User: The target is an HTH cro/C1-type domain-containing protein from Alphaproteobacteria.

Target sequence: MSEAMIIDPERLVLVRKTRKIGRPKLAKLTGLSERAIARLEGALNAKGDVPLATVHRIAIALQVRPELLTGQLPFTMAALLPTEVPDCCSCGTCTAH

Starting antibody Fv, with heavy (HC) and light (LC) chains each numbered sequentially: VH: EVQLEQSGAELMKPGASVKISCKATGYTSTRRFMEWIKQRPGHSLEWIGEISLSSGIAYYNEKVKGKVTFTADASSNTAYMQLSSLTSEDSAVYYCARKDSNIYYWGQGTTLTVSS VL: DIELTQSPATLSVTPGDSVSLSCRASQSVDDLLHWYQQKSHESPRLLIKYADELISGIPSRFSGSGSGTDFTLSINSVETEDFGVYFCQQFSDDGYTFGGGTKLDIK

In silico complex, binder last:
Amino acid sequence: MSEAMIIDPERLVLVRKTRKIGRPKLAKLTGLSERAIARLEGALNAKGDVPLATVHRIAIALQVRPELLTGQLPFTMAALLPTEVPDCCSCGTCTAH
Amino acid sequence: EVQLEQSGAELMKPGASVKISCKATGYTSTRRFMEWIKQRPGHSLEWIGEISLSSGIAYYNEKVKGKVTFTADASSNTAYMQLSSLTSEDSAVYYCARKDSNIYYWGQGTTLTVSS
Amino acid sequence: DIELTQSPATLSVTPGDSVSLSCRASQSVDDLLHWYQQKSHESPRLLIKYADELISGIPSRFSGSGSGTDFTLSINSVETEDFGVYFCQQFSDDGYTFGGGTKLDIK
């Protein structure tokens, strides 16, 4: 079964804007449509799950931990600093190399 | 239902500073951006910028760099916009607006008049 | 900045007419465009989100279409309450911009 996560819309906006990446560029980097990204940024996702793999692709594009986007980490200035390749220990794919 | 209450009309002299407030009532979500929009008489709407009420992080239209400062008080659900070094070009109605899901709520507007 | 050009600037009609209002973007905004109505001495009201999605509570005589650079707001059988100014707004990039507006007047 694929795991699903809920992205915090405000956090997604804050991180993306901090990286000065527009929605068109984020769409290209993640394989999502601009509309899908805009809805993630403006929608409550209480019923709409995002596949864990999709969260991971967004986190890579934005150079942050996936847990920052989902709200599992505190939203701090330190967490906004670009990280090298995001840690995916929570996604289950880290061991695949 | 969300309501946005803005501070009252302001009559100011050139060179002064003014601070306009926008208080959100109706529910307590502080994790959404508050937008600020300017409308001069007979002109279209102009986006000034936005502030996250939860983080205090603000983003500004480059055209207003140095003119405008946003602040927020998350405990009172209130956003503030300060305009400095006022000129007649700053005379306008200023709106706050809140994006919540795909619904925009607008304040009633604050009229700023700058005259000598 | 992405410029939005609205036409016509003023449109005079009688109640019952059907109208189309145009908004053209200087570059593609995909479908990231909203339509607003502003009546005299009122705050703007959102009518259409994402180019074609009608906001709950807005009459079904309003509809939106388009993507990319060319967008249309249509009003089927204009009613007297529909007179006012209509604005389009793009949010594709982070420097949100509005069109100059189309004033819908009674003929």
């Amino acid at each position: 079964m694929s795991e699903a996560m809920i992205i915090d819309p405000e956090r997604l906006v804050l991180v993306r804007k901090t990286r000065k990446i527009g929605r068109p560029k984020l769409a290209k980097l993640t394989g999502l449509s601009e509309r899908a990204i805009a809805r993630l940024e403006g929608a409550l996702n209480a019923k709409g799950d995002v596949p864990l793999a999709t969260v991971h692709r967004i986190a890579i594009a934005l150079q942050v931990r996936p847990e920052l986007l989902t709200g599992q980490l505190p939203f701090t200035m330190a967490a906004l600093l670009p990280t090298e390749v995001p840690d995916c220990c929570s996604c289950g794919t880290c061991t695949a190399h | 239902e969300v309501q946005l209450e803005q501070s009252g009309a302001e009559l100011m002299k050139p060179g002064a500073s003014v601070k306009i407030s926008c208080k959100a009532t109706g529910y307590t979500s502080t994790r959404r951006f508050m937008e600020w929009i300017k409308q001069r008489p007979g002109h279209s709407l102009e986006w000034i910028g936005e502030i996250s009420l939860s983080s205090g992080i603000a983003y500004y239209n480059e055209k207003v760099k140095g003119k405008v400062t946003f602040t927020a008080d998350a405990s009172s659900n209130t956003a503030y916009m300060q305009l400095s070094s006022l000129t007649s070009e700053d005379s306008a109605v200023y709106y706050c607006a809140r994006k919540d899901s795909n619904i925009y709520y607008w304040g009633q507007g604050t009229t700023l008049t700058v005259s000598s | 900045d992405i410029e939005l050009t609205q036409s016509p600037a003023t449109l005079s009609v009688t109640p019952g007419d059907s109208v189309s209002l145009s908004c053209r973007a200087s570059q593609s905004v995909d479908d990231l465009l909203h339509w607003y109505q502003q009546k005299s001495h009122e705050s703007p009201r959102l009518l259409i989100k994402y180019a074609d999605e009608l906001i709950s509570g807005i009459p079904s005589r309003f509809s939106g279409s388009g993507s990319g650079t060319d967008f249309t707001l249509s009003i089927n059988s204009v009613e007297t309450e529909d007179f006012g100014v209509y604005f389009c707004q793009q949010f594709s990039d982070d420097g949100y911009t509005f069109g100059g507006g189309t004033k819908l007047d009674i003929k």

Expert: The structures and binding outcomes here are all predictions, so experiments might show something different.

User: Which binds more strongly, the starting template or a mutant with HC S52T and S54A?

Expert: The template is predicted to bind more strongly. Both serines hydrogen-bond to target Glu10. Alanine removes one hydroxyl and threonine may crowd the other, but the mutant cannot be placed reliably on the target, so this is inference.

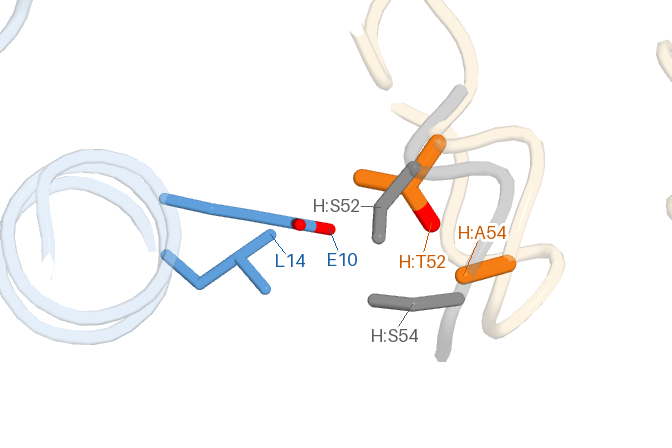
HC S52T and S54A near target Glu10 and Leu14, with old side chains gray, new ones orange and target residues blue. Dashes in these pictures mark polar contacts in a single prediction; a bond that most other predictions lack is treated as absent in the text.

User: Would HC S54D and S101A with LC D94R change binding?

Expert: Yes, it should be far weaker, and no dependable complex emerges. LC Asp94 forms a salt bridge with target Arg16 and lies against Lys17, so arginine probably meets repulsion, as might HC Asp54 beside target Glu10. HC Ser101 bonds to target Gly42 through its backbone, which alanine could also do.

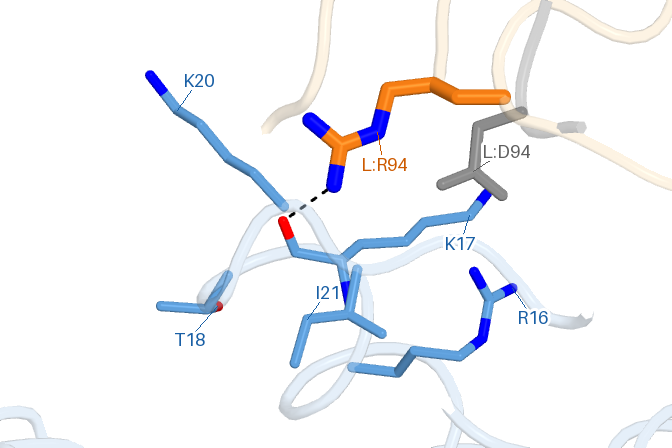
LC D94R with target Arg16, Lys17 and their neighbors.

User: Is the mutant with HC I57Y and LC L32E a stronger binder?

Expert: No, it is predicted to be far weaker, with an uncertain binding geometry. HC Ile57 rests on target Leu14, where tyrosine may be too bulky. LC Leu32 contacts target Glu34 and Arg35, and glutamate might be repelled by the former.

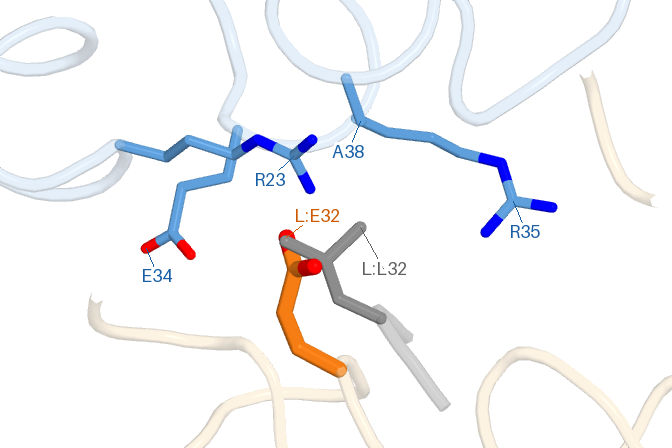
LC L32E with target Arg23, Glu34, Arg35 and Ala38.

User: With HC Y59F and S101D, does the binder become less sticky?

Expert: No, it is predicted to become much stickier, and this mutant becomes the template. HC Phe59 still lies against target Leu14 and Lys17, without tyrosine's hydrogen bond to the Leu14 backbone. HC Asp101 trades the backbone bond with target Gly42 for contact with Leu44. HC Ile57 also reaches target Met77, and HC Lys99 no longer sits near the like-charged target Arg23. Relieved repulsion may help, though neither substitution can be credited alone.

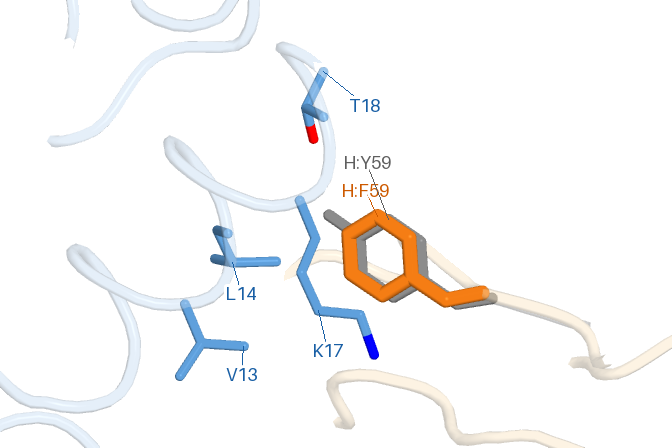
HC Y59F with target Val13, Leu14, Lys17 and Thr18.

User: True or false: HC R32K and K99Y with LC S92L would cost some binding.

Expert: True, predicted binding falls. HC position 32 only grazes target Glu10 either way. HC Tyr99 meets target Gly42, Ala43 and Leu44, where lysine has no stable contact. LC Leu92 exchanges serine's hydrogen bond to target Glu34 for packing against Pro24 and Glu34. These contacts do not clearly explain the loss.

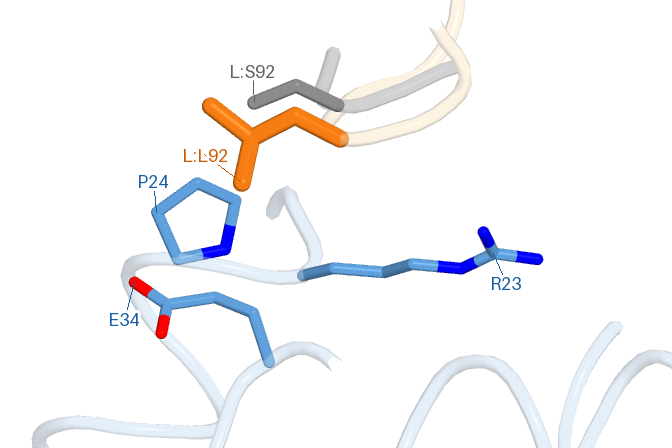
LC S92L with target Arg23, Pro24 and Glu34.

User: Could HC E50P weaken the interaction?

Expert: Yes, it is expected to weaken it greatly. HC Glu50 forms a salt bridge with target Lys17, whereas proline makes no lasting contact and may distort the strand. LC Leu32 and Ser92 also lose their contacts with target Glu34.

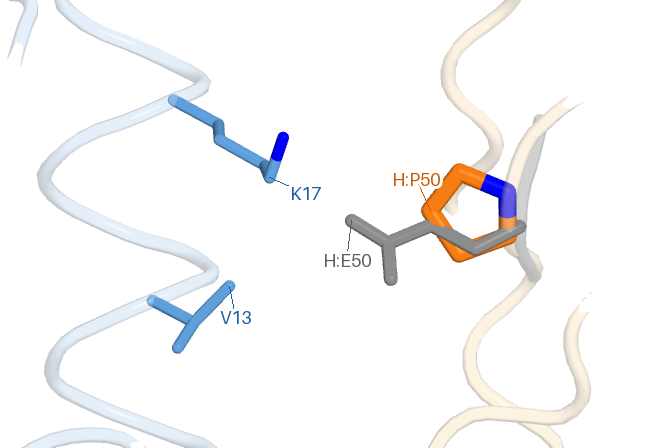
HC E50P with target Val13 and Lys17.

User: Rank HC Y104I against the template: which binds more strongly?

Expert: Neither; they look equivalent in the predictions, so the template stays. Neither side chain consistently touches the target, which probably explains the tolerance.

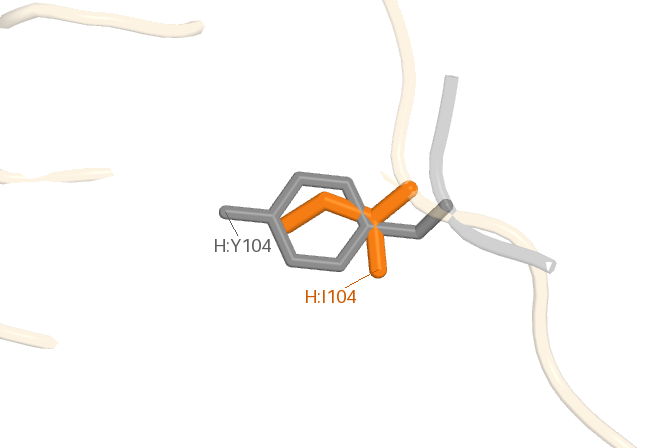
HC Y104I, with no target residue close enough to draw.

User: Would HC K99Y and I103S with LC S92L bind any differently?

Expert: Yes, more strongly by prediction, and this becomes the template. HC Tyr99 adds packing against target Ala43 and Leu44, while HC Ser103 brushes Leu44, which isoleucine does not steadily reach. LC Leu92 again gives up the bond to target Glu34 to pack against Pro24 and Glu34, and its backbone bonds to Arg23. LC Lys49 and Tyr50 gain contacts with target Leu44 and Ala43, respectively.

The earlier, weaker combination has HC R32K instead of I103S. The small serine may let this target loop settle in, but the comparison changes two positions.

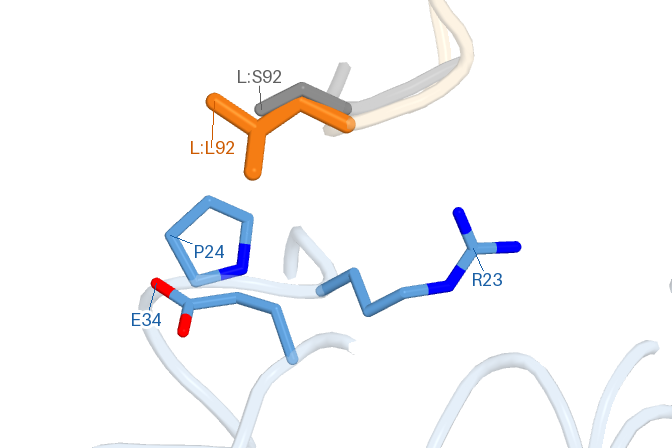
LC S92L beside target Arg23, Pro24 and Glu34.

User: Is the HC S55A mutant a stronger binder?

Expert: No, it is computed to be equivalent and is not kept. Alanine packs against target Leu14 and Phe75, which serine only skims, but the closer contact brings no evident benefit.

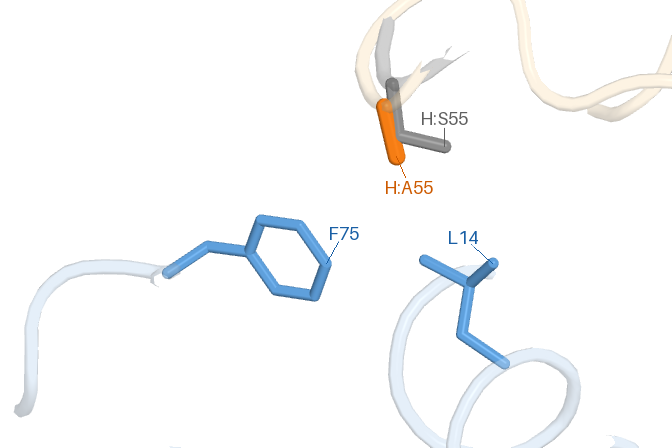
HC S55A with target Leu14 and Phe75.

User: Does HC F33I make the binder less sticky?

Expert: No, it is predicted to be stickier, and it becomes the template. Isoleucine keeps phenylalanine's contacts with target Glu10 and Val13 but drops Leu14. HC Arg31 now packs against target Pro9 and Glu10, and the HC Arg32 backbone bonds to Glu10. The smaller side chain plausibly lets the loop approach this helix.

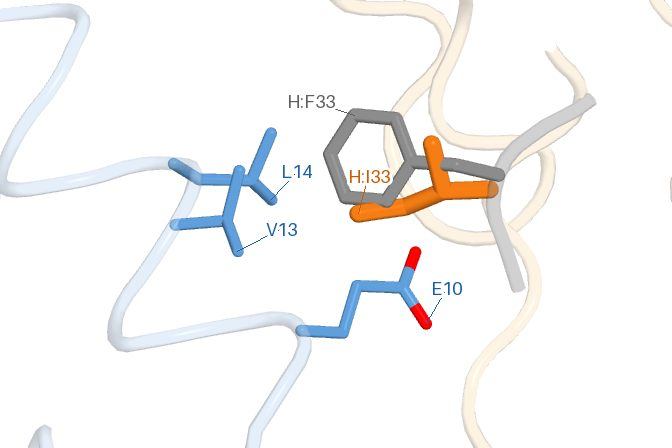
HC F33I with target Glu10, Val13 and Leu14.

User: True or false: LC H34Y, K49Y and Y50Q would cost some binding.

Expert: True, and the predicted loss is large. LC Tyr34 packs against target Leu44, which histidine hardly reaches, and bonds to the Ala43 backbone. LC Tyr49 keeps lysine's contacts with target Leu44 and Asn45. LC Gln50 bonds to target Arg35 and touches Leu44, but lacks tyrosine's Ala38 packing and Ala43 bond. LC Leu46 also loses target Leu44. The missing ring or crowding may be responsible; the contacts do not settle it.

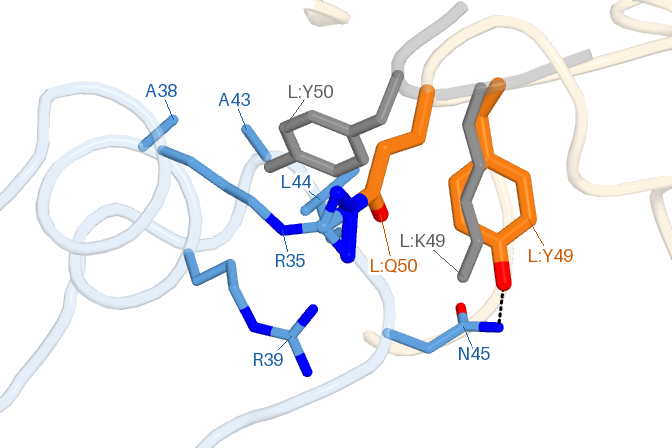
LC Y50Q and K49Y with target Arg35, Ala38, Arg39, Ala43, Leu44 and Asn45.

User: Could HC R32K, S55A and Y104I weaken the interaction?

Expert: Unlikely; predicted binding stays similar, and the template is unchanged. HC Lys32 retains the backbone bond to target Glu10, and HC Ala55 the contact with target Phe75. HC Ile104 engages target Leu44 more than tyrosine does, perhaps offset by packing lost at HC Arg31 and LC Leu46.

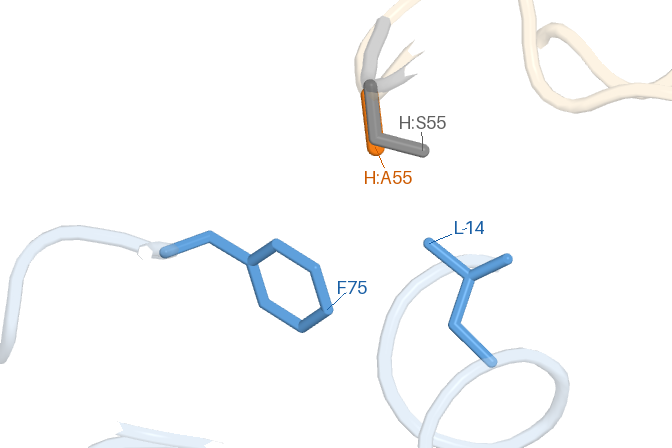
HC S55A beside target Leu14 and Phe75.

User: How does HC E50V with LC D30R and Y50W rank against the template?

Expert: The template is predicted to bind far more strongly, and the mutant has no trustworthy placement. Valine cannot keep the HC Glu50 salt bridge to target Lys17, and tryptophan may not fit where LC Tyr50 meets target Arg35, Ala38 and Ala43. Replacing LC Asp30 could relieve repulsion from target Glu34, but any benefit is hidden.

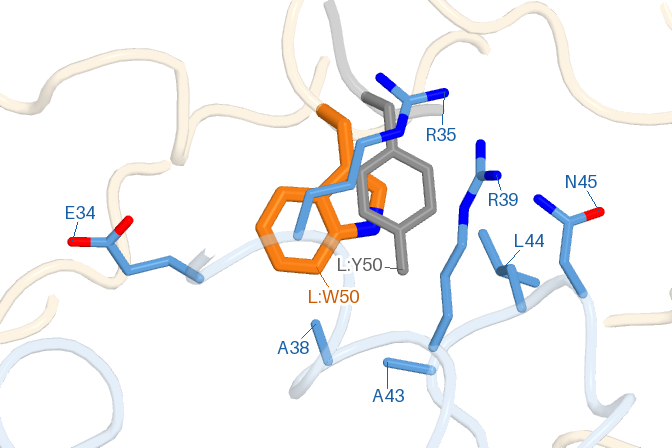
LC Y50W laid onto the template's pose, with target residues including Arg35, Ala38 and Ala43.

User: Would HC R32K and Y104I alone change binding?

Expert: No, essentially no difference is predicted, so the template stays. The bond from HC position 32 to target Glu10 uses the binder's backbone and survives. HC Ile104 again sits more closely against target Leu44, without apparent gain.

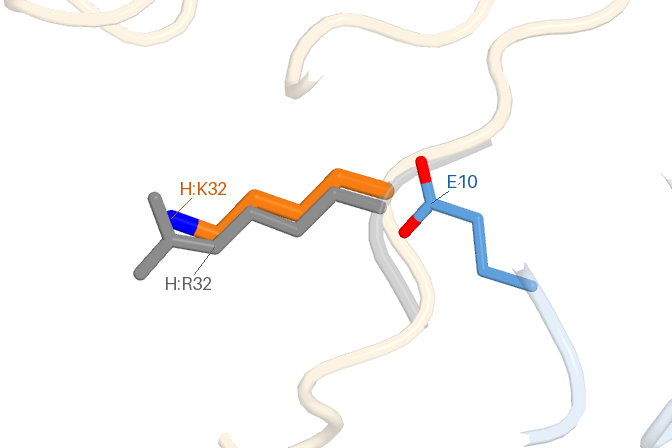
HC R32K with target Glu10.

User: Is the HC S52K mutant a stronger binder?

Expert: No, it is predicted to be far weaker, without a reliable bound structure. HC Ser52 bonds to target Glu10 and nestles against Leu14. Although lysine complements the glutamate's charge, it is probably too long for this spot.

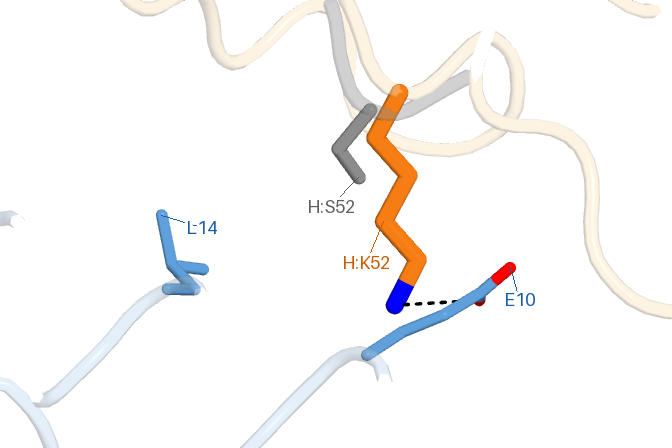
HC S52K with target Glu10 and Leu14.

User: With HC F59Y, Y99L and D101G, does the binder become less sticky?

Expert: Yes, much less sticky by prediction. HC Tyr59 regains its bond to the target Leu14 backbone, while LC Tyr96 loses one to target Lys17. HC Leu99 keeps target Ala43 and Leu44 and adds Gly42, and HC Gly101, like aspartate, only brushes that loop. The contacts explain little, though glycine may loosen the binder's loop. Both substitutions from the earlier large gain are removed here.

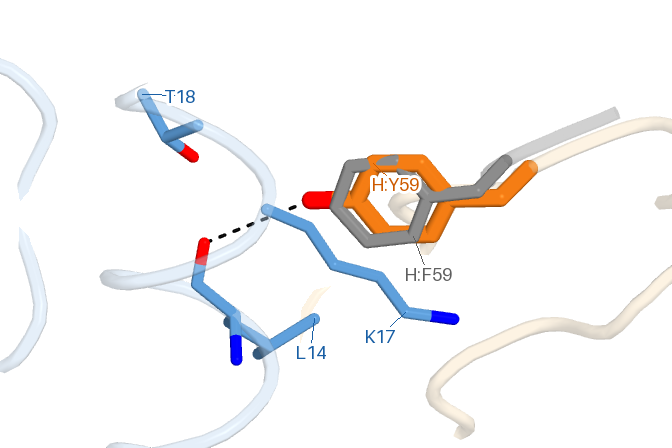
HC F59Y with target Leu14, Lys17 and Thr18.

User: Which design is best overall?

Expert: The template carrying HC F33I, Y59F, K99Y, S101D and I103S with LC S92L. It is predicted to bind far better than the start, with a confidently modelled interface.

Its sequence: VH: EVQLEQSGAELMKPGASVKISCKATGYTSTRRIMEWIKQRPGHSLEWIGEISLSSGIAFYNEKVKGKVTFTADASSNTAYMQLSSLTSEDSAVYYCARYDDNSYYWGQGTTLTVSS VL: DIELTQSPATLSVTPGDSVSLSCRASQSVDDLLHWYQQKSHESPRLLIKYADELISGIPSRFSGSGSGTDFTLSINSVETEDFGVYFCQQFLDDGYTFGGGTKLDIK

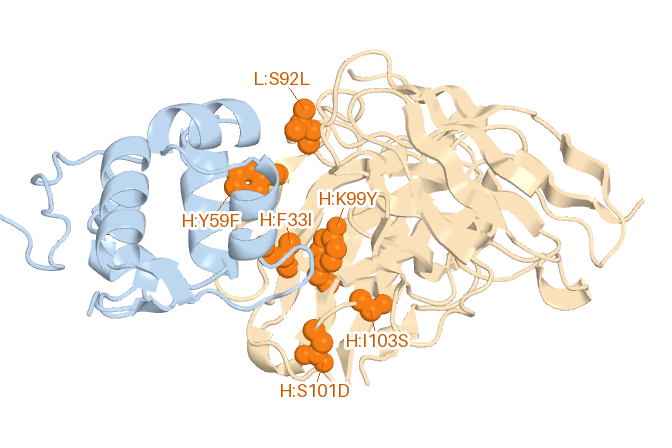
The whole final complex, target pale blue and binder pale orange, with side chains that differ from the start as orange spheres.

User: What does this target want from a binder?

Expert: The predictions favor small hydrogen-bonding side chains, HC Ser52 and Ser54, at target Glu10, with hydrophobic HC Ile33, Ile57 and Phe59 along the same helix. They favor acids facing the target's basic residues: HC Glu50 and LC Asp94 around Arg16 and Lys17, and the untested LC Asp31 and Glu53 around Arg35 and Arg39. HC Tyr99 and LC Tyr50 hold the target loop around Ala43, while LC Leu32 and Leu92 lie against target Glu34. HC Phe59 and Asp101 are supported only as a pair, and HC Tyr99, HC Ser103 and LC Leu92 only as a group.

They argue against removing or reversing the charges at HC 50 and LC 94, enlarging HC Ser52 and, less certainly, replacing LC Tyr50 or Leu32. Extra packing at HC 55 or 104 brings no predicted gain.